# Side-chain swaps in a nanobody against an Avd-like protein

The target was an Avd-like protein. The site lay mostly on helices and offered a mix of aromatic, aliphatic and polar side chains, including acidic ones.

Target sequence: MALAKDLQIYKDTFELVDKLTAMKVGFPRMYRYDLGEKMTSVALELFEYIQLANMYADNRHQYMMGFRVKFELLKTILRLCFKRKLFSEKQAADICRLTTIIGRQATAWGNSKKG

Starting nanobody (VHH): QVQLVESGGGLVQPGGSLRLSCAASGSLFRYSLMGWYRQAPGKQRELVAHITYSGITHYADSVKGRFTISRDNAKNTVYLQMNSLKPEDTAVYYCNEQPSYLAILLGLVDEDYNSWGQGTQVTVSS

Predicted complex (target, then binder):
Amino acid sequence: MALAKDLQIYKDTFELVDKLTAMKVGFPRMYRYDLGEKMTSVALELFEYIQLANMYADNRHQYMMGFRVKFELLKTILRLCFKRKLFSEKQAADICRLTTIIGRQATAWGNSKKG
Amino acid sequence: QVQLVESGGGLVQPGGSLRLSCAASGSLFRYSLMGWYRQAPGKQRELVAHITYSGITHYADSVKGRFTISRDNAKNTVYLQMNSLKPEDTAVYYCNEQPSYLAILLGLVDEDYNSWGQGTQVTVSS
Repeated sequence: MALAKDLQIYKDTFELVDKLTAMKVGFPRMYRYDLGEKMTSVALELFEYIQLANMYADNRHQYMMGFRVKFELLKTILRLCFKRKLFSEKQAADICRLTTIIGRQATAWGNSKKG
Repeated sequence: QVQLVESGGGLVQPGGSLRLSCAASGSLFRYSLMGWYRQAPGKQRELVAHITYSGITHYADSVKGRFTISRDNAKNTVYLQMNSLKPEDTAVYYCNEQPSYLAILLGLVDEDYNSWGQGTQVTVSS
């Protein structure tokens, strides 16, 4: 079992969540308690899937499938935020870079050991 | 200080049911992976189930489909519903708290933090 700090998907997911949390501070108040809270809540659940996938290698595919489901929900929420102009173009570009990287990592890690 | 108190153990016939409870006191519950372990006489302590704060679960193969772990975050309580009990389920059952990866990253706990309750006896016999 690798330490959490040594997992690249953990590091990149933390960077994404850190950025989203900081960006949420700038949301108009009317959006913080619906889209903003949902955005950060779903993002935090990703860490729970990473933990179980690391702890239970025989079930890694199962937990990374769960990760992917929540990750797709997060991307949908982020697209709604873009549509409502809650992110700048630069912020949107940073988010897309990270979600692309994380998506590739999740697929690779979920398939790294067939159980 | 974090304290875990189990209850709900007892004597039950094969095929019966029990519900274990674990009351947690302390500030780490939101940031913890909660679980149940068991230890039969002369055997090593083994995982029964884990549950994350958001409700994601893991079960040992020997209990899948018969046991259900759940948590009530408002009450800081974790439950283990045990159905279709078998004699091989006889053991002392322990509530466990481990840090989430988020708690370790935030520096709220050390990664080797591990807290245990006192245990509650479950006996399944004719």

Residues are numbered sequentially along each chain, not by an antibody scheme. All structures and changes in binding described here were computed, not measured. Each mutant was compared with the parent, meaning the best design up to that point.

## Y53F/I56T/Y101F

In the binder's CDR2, Y53 made a backbone hydrogen bond with target E48, and I56 rested on target Y49, L52 and Y63. In CDR3, Y101 lay against target A4, Y10, I50 and Q51 and hydrogen-bonded to target N54.

Predicted affinity fell sharply. T56 added a hydrogen bond to target Y49, but F53 only grazed target E48, and F101 lost the bond to target N54. The missing hydroxyl at 101 was a plausible cause, though not an isolated one.

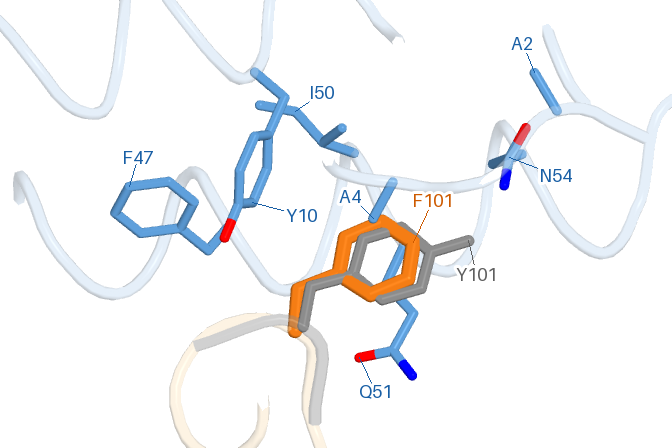
Y101F near target Y10, Q51 and N54, with the old side chain gray, the new one orange and target residues blue. Only one of the repeated predictions is pictured each time, with dashes for its possible hydrogen bonds; the text follows the consensus of the predictions, so the two can differ.

## Y53F/P99A

Binder Y53 and CDR3's P99 made backbone hydrogen bonds with target E48 and Q51, respectively.

Predicted binding was essentially unchanged, and the parent stayed. A99 kept its bond, which needed no particular side chain. F53 again lost its bond, suggesting that this loss alone did not explain the previous result.

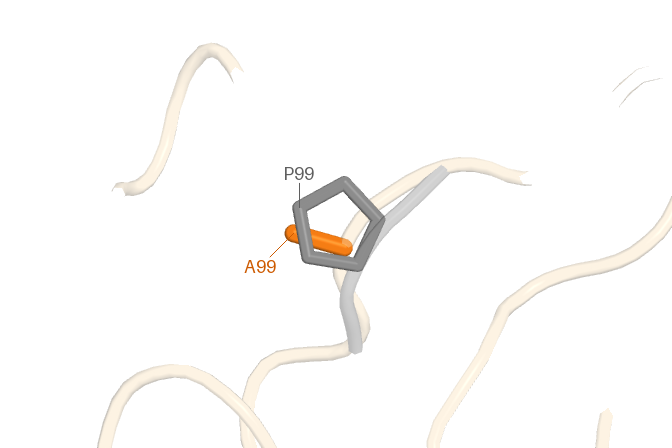
P99A, with no target residue close enough to be drawn.

## L102F

In CDR3, L102 touched target L44.

The mutant outperformed the parent in silico and replaced it. F102 reached target F47 as well as L44, and binder L105 also met target F47. The larger, aromatic side chain probably covered this hydrophobic patch more fully.

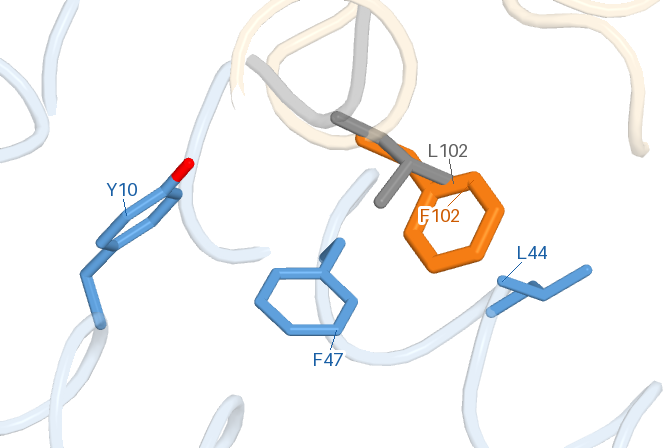
L102F beside target Y10, L44 and F47.

## H50I/Q98R/I104R

CDR2's H50 hydrogen-bonded to target Y56. In CDR3, Q98 skimmed target M55, and I104 had no lasting contact.

This combination was predicted to bind better and became the parent. I50 traded the hydrogen bond for nonpolar contact with target Y56, while both arginines made only glancing contacts. Binder Y31 and L33 in CDR1 gained contact with target L44 and Q51, respectively. Better packing may have helped, but no single swap could be credited.

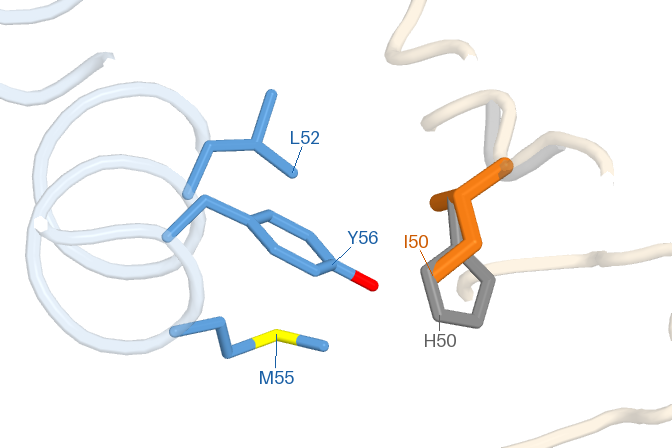
H50I beside target L52, M55 and Y56.

## L105V/Y113E

In CDR3, L105 sat against target F14, V17 and F47, while Y113 made no steady contact.

The pair came out ahead in the prediction and was carried forward. V105 touched target Y10, F14 and F47, and E113 stayed off the target. The compact valine may have suited this aromatic cluster, although an indirect effect of E113 was also possible.

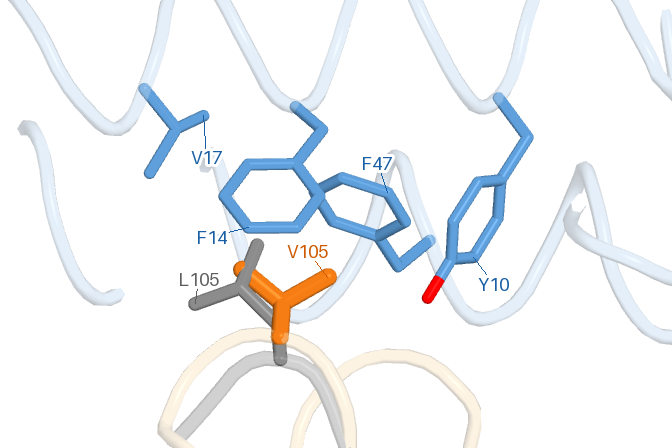
L105V among target Y10, F14, V17 and F47.

## Y101K/R104I/V105L

Binder Y101 now lay among target A4, Y10, F47, I50 and Q51, still bonded to target N54. Binder R104 brushed target Y10, and V105 occupied the aromatic cluster.

The mutant underperformed badly in silico and was dropped. K101 retained only target Y10 and Q51, I104 had no steady partner, and L105 missed target F47. A flexible, charged lysine was probably a poor substitute for the ring, though the two reversions may have contributed.

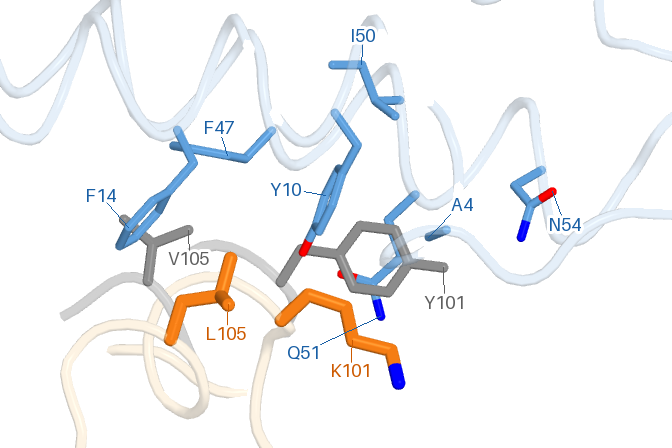
Y101K and V105L near target Y10, F14, F47, Q51 and N54.

## T57Y/P99I/R104P

CDR2's T57 and CDR3's P99 made backbone hydrogen bonds with target Y63 and Q51, respectively. Binder R104 lightly touched target Y10.

Predicted affinity fell, so the parent stood. Both backbone bonds survived and P104 met target F14, but binder F102 lost target A43 and V105 lost target Y10. Moving a proline may have reshaped CDR3; the contacts did not single out a cause.

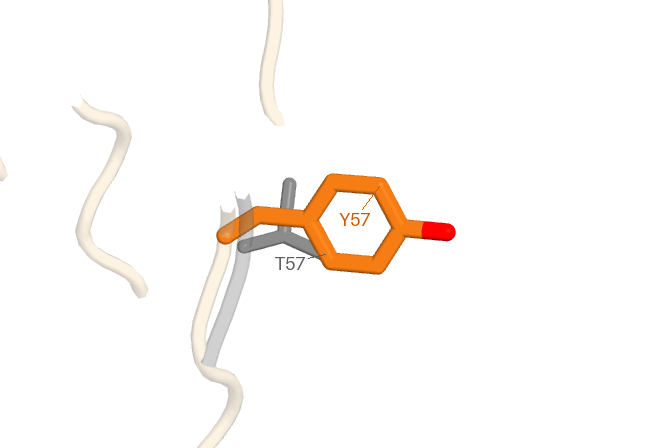
T57Y, with no target residue near enough to be shown.

## Y101S

Binder Y101 spanned target A4, Y10, F47, I50 and Q51, with its hydrogen bond reaching target N54.

This lone swap was expected to hurt greatly and was not kept. S101 added a hydrogen bond to target Q51 but lost target A4, I50 and N54. A hydroxyl on so short a side chain evidently could not replace tyrosine's bulk and reach.

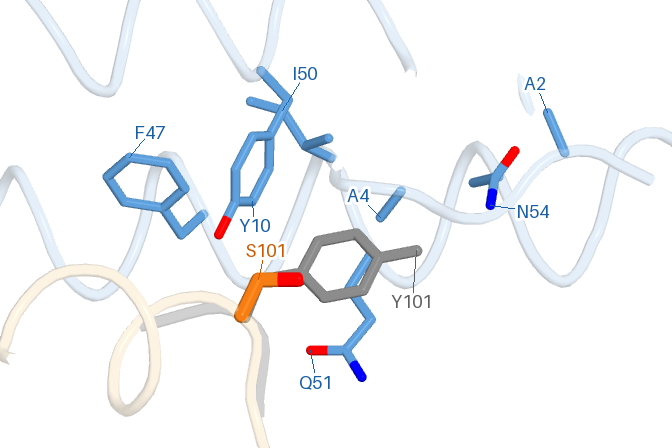
Y101S near target A4, Y10, I50, Q51 and N54.

## S54R/I56H

In CDR2, S54 hydrogen-bonded to target E48 through both backbone and side chain, and I56 leaned on target Y49 and L52.

The mutant came out far behind in the prediction. R54 formed a salt bridge with target E45, and H56 bonded to target E48 and Y49. However, the serine's bonds, the contact with target L52 and the backbone bonds of binder Y53 and T57 all disappeared. The new polar contacts seemingly came at the cost of CDR2's fit.

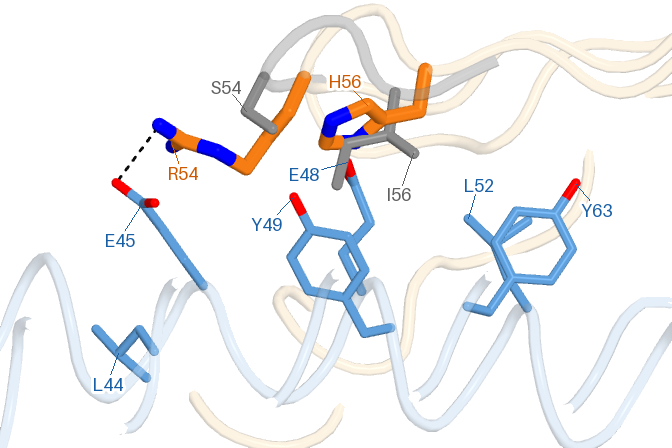
S54R and I56H near target E45, E48, Y49 and L52.

## I56K

Binder I56 made nonpolar contact with target Y49 and L52.

Predicted affinity held level, and isoleucine was retained. K56 kept both contacts and formed salt bridges with target E45 and E48. Its aliphatic stem probably stood in for isoleucine, while the cost of shedding water from the charges may have offset their attraction.

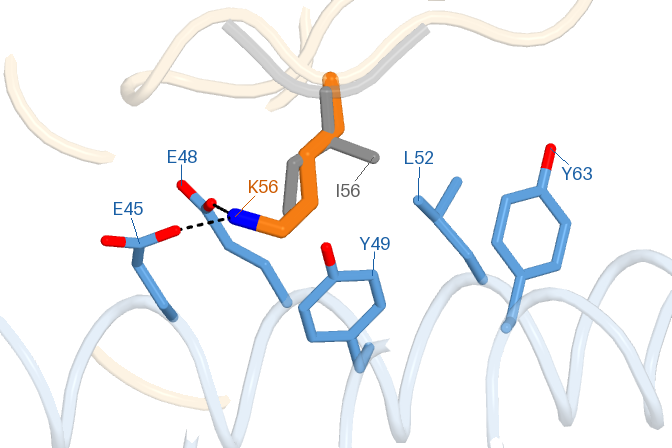
I56K beside target E45, E48, Y49 and L52.

## I56W/H58F/R98V

Binder I56 touched target Y49 and L52. CDR2's H58 lay against target Y56, N59 and Y63, hydrogen-bonding to the last, and binder R98 now rested on target M55.

The mutant was predicted to bind much worse. W56 added contact with target Y63, but F58 lost the hydrogen bond and target Y56, and V98 left target M55. Binder Y53 also lost its bond to target E48. Any of the swaps could have contributed.

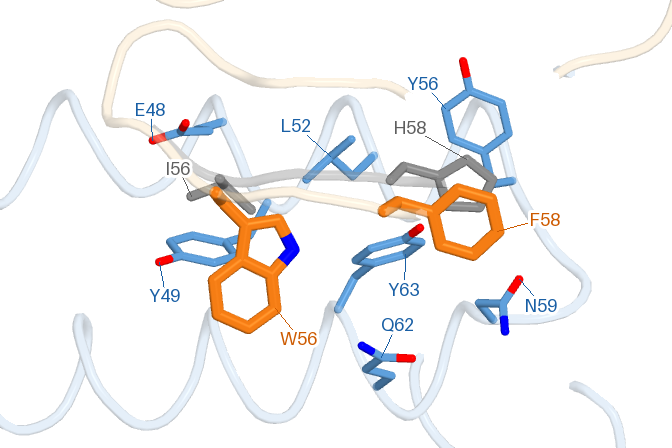
I56W and H58F near target Y49, L52, Y56, N59 and Y63.

## Y31S/S54N/F102L

Binder Y31 touched target L44, S54 bonded to target E48, and F102 covered target A43, L44 and F47.

Predicted affinity dropped steeply. Binder N54 preserved the bonds to target E48, but S31 made no steady contact and L102 kept only target L44. Thinner hydrophobic coverage was a likely reason, consistent with the earlier predicted gain from L102F.

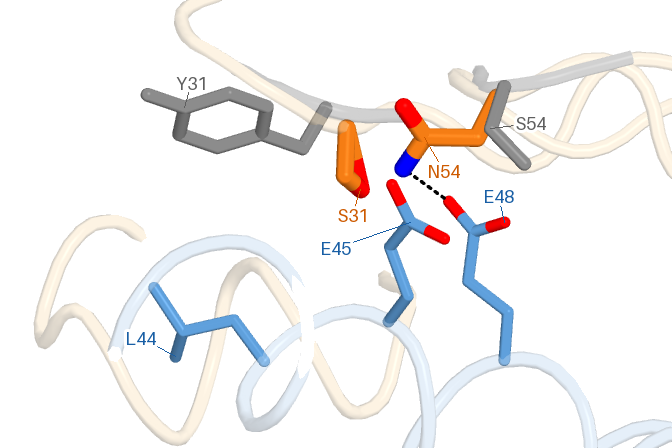
Y31S and S54N near target L44, E45 and E48.

## Y101L/F102L

These neighboring CDR3 rings together covered a surface running from target A4 and Y10 to A43, L44 and N54.

The parent remained far ahead in the prediction. L101 lost target F47 and the bond to target N54, while L102 lost target A43. Greasy side chains alone were apparently not enough here.

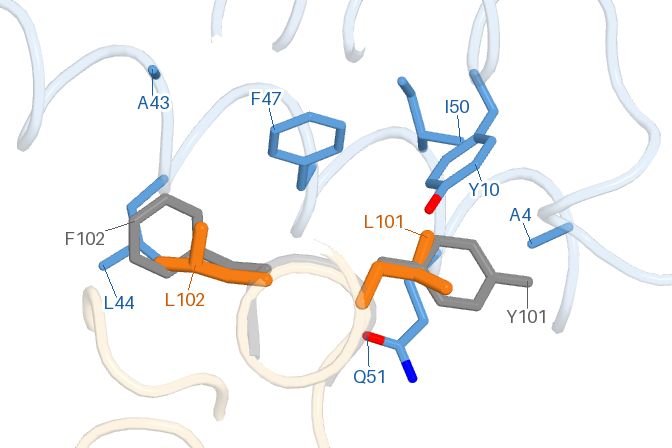
Y101L and F102L among target Y10, A43, L44, F47 and Q51.

## I50L/Y53D/S54T

Binder I50 rested on target Y56, while Y53 and S54 both hydrogen-bonded to target E48.

Together, these swaps were expected to hurt considerably. T54 kept the serine's bonds, but L50 made only faint contacts, and D53 lost its backbone bond and placed a negative charge near target E48. Repulsion probably contributed, alongside looser packing.

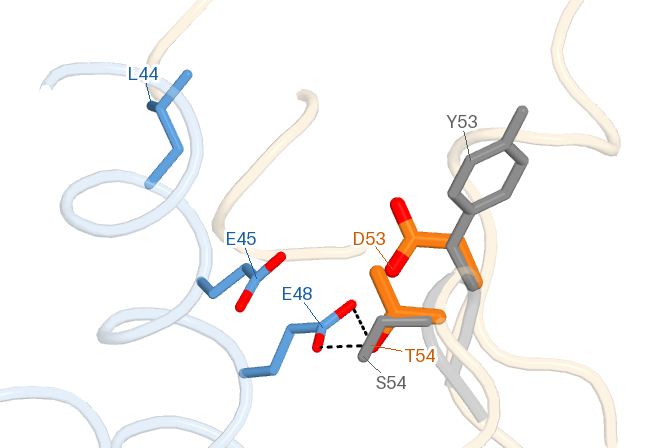
Y53D and S54T beside target L44, E45 and E48.

## Y53W/Y101F

Binder Y53 held target E48 through its backbone, and Y101 combined broad ring contacts with a bond to target N54.

In silico, the mutant underperformed by a wide margin. W53 kept its bond, although binder T57 lost its own to target Y63. F101 lost target A4, F47 and N54. This again suggested a role for the hydroxyl, but Y101F was never tested alone.

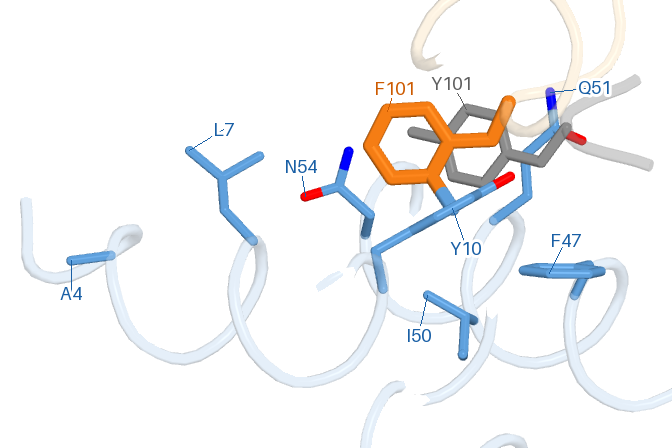
Y101F near target A4, Y10, F47, Q51 and N54.

## I56W

Binder I56 nestled against target Y49 and L52.

Tryptophan alone lowered predicted affinity substantially. W56 hydrogen-bonded to target Y49 but lost target L52, and the backbone bonds of binder Y53 and T57 vanished. The bulky ring probably displaced CDR2, which the flexible lysine had avoided doing.

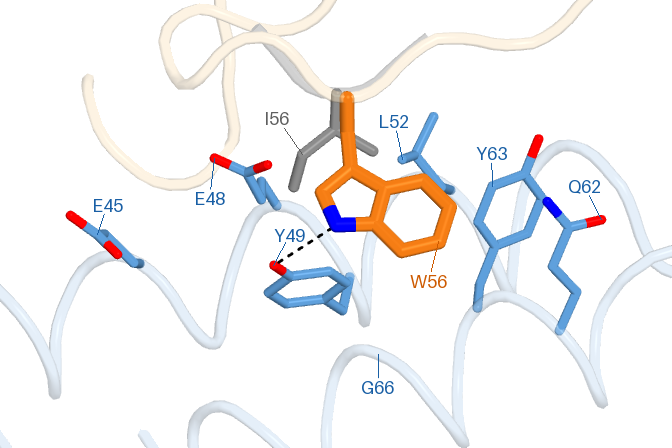
I56W near target E48, Y49, L52 and Y63.

## What the predictions favored

The best design carried L102F, H50I/Q98R/I104R and L105V/Y113E. It was predicted to bind far better than the starting nanobody, and its modelled interface was confident.

Final sequence: QVQLVESGGGLVQPGGSLRLSCAASGSLFRYSLMGWYRQAPGKQRELVAIITYSGITHYADSVKGRFTISRDNAKNTVYLQMNSLKPEDTAVYYCNERPSYFARVLGLVDEDENSWGQGTQVTVSS

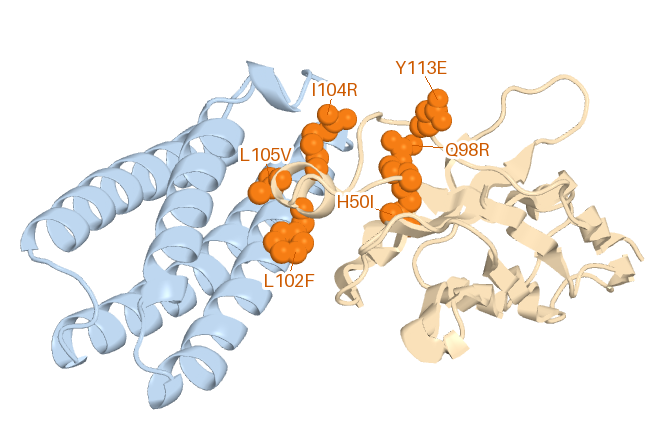
The final complex, with the target pale blue, the binder pale orange and the side chains that differ from the start as orange spheres.

In CDR3, the predictions favored tyrosine at 101, with a ring to lie among target Y10, F47, I50 and Q51 and a hydroxyl to reach target N54. Every mutant replacing it fell far behind. They also favored phenylalanine at 102, over target A43, L44 and F47. Valine at 105, against target Y10, F14 and F47, and isoleucine at 50, against target Y56, were supported only in combination with other swaps.

In CDR2, the favored arrangement kept the hydrogen bonds from binder T52, Y53 and S54 to target E48, and from binder T57 and H58 to target Y63. Position 56 suited an aliphatic chain that could rest on target Y49 and L52, either isoleucine or lysine.

The predictions argued against shrinking the rings at binder 101 and 102, against tryptophan at 56 and, less certainly, against an acid near target E48. Added salt bridges brought no predicted gain, particularly when existing packing and backbone bonds were lost.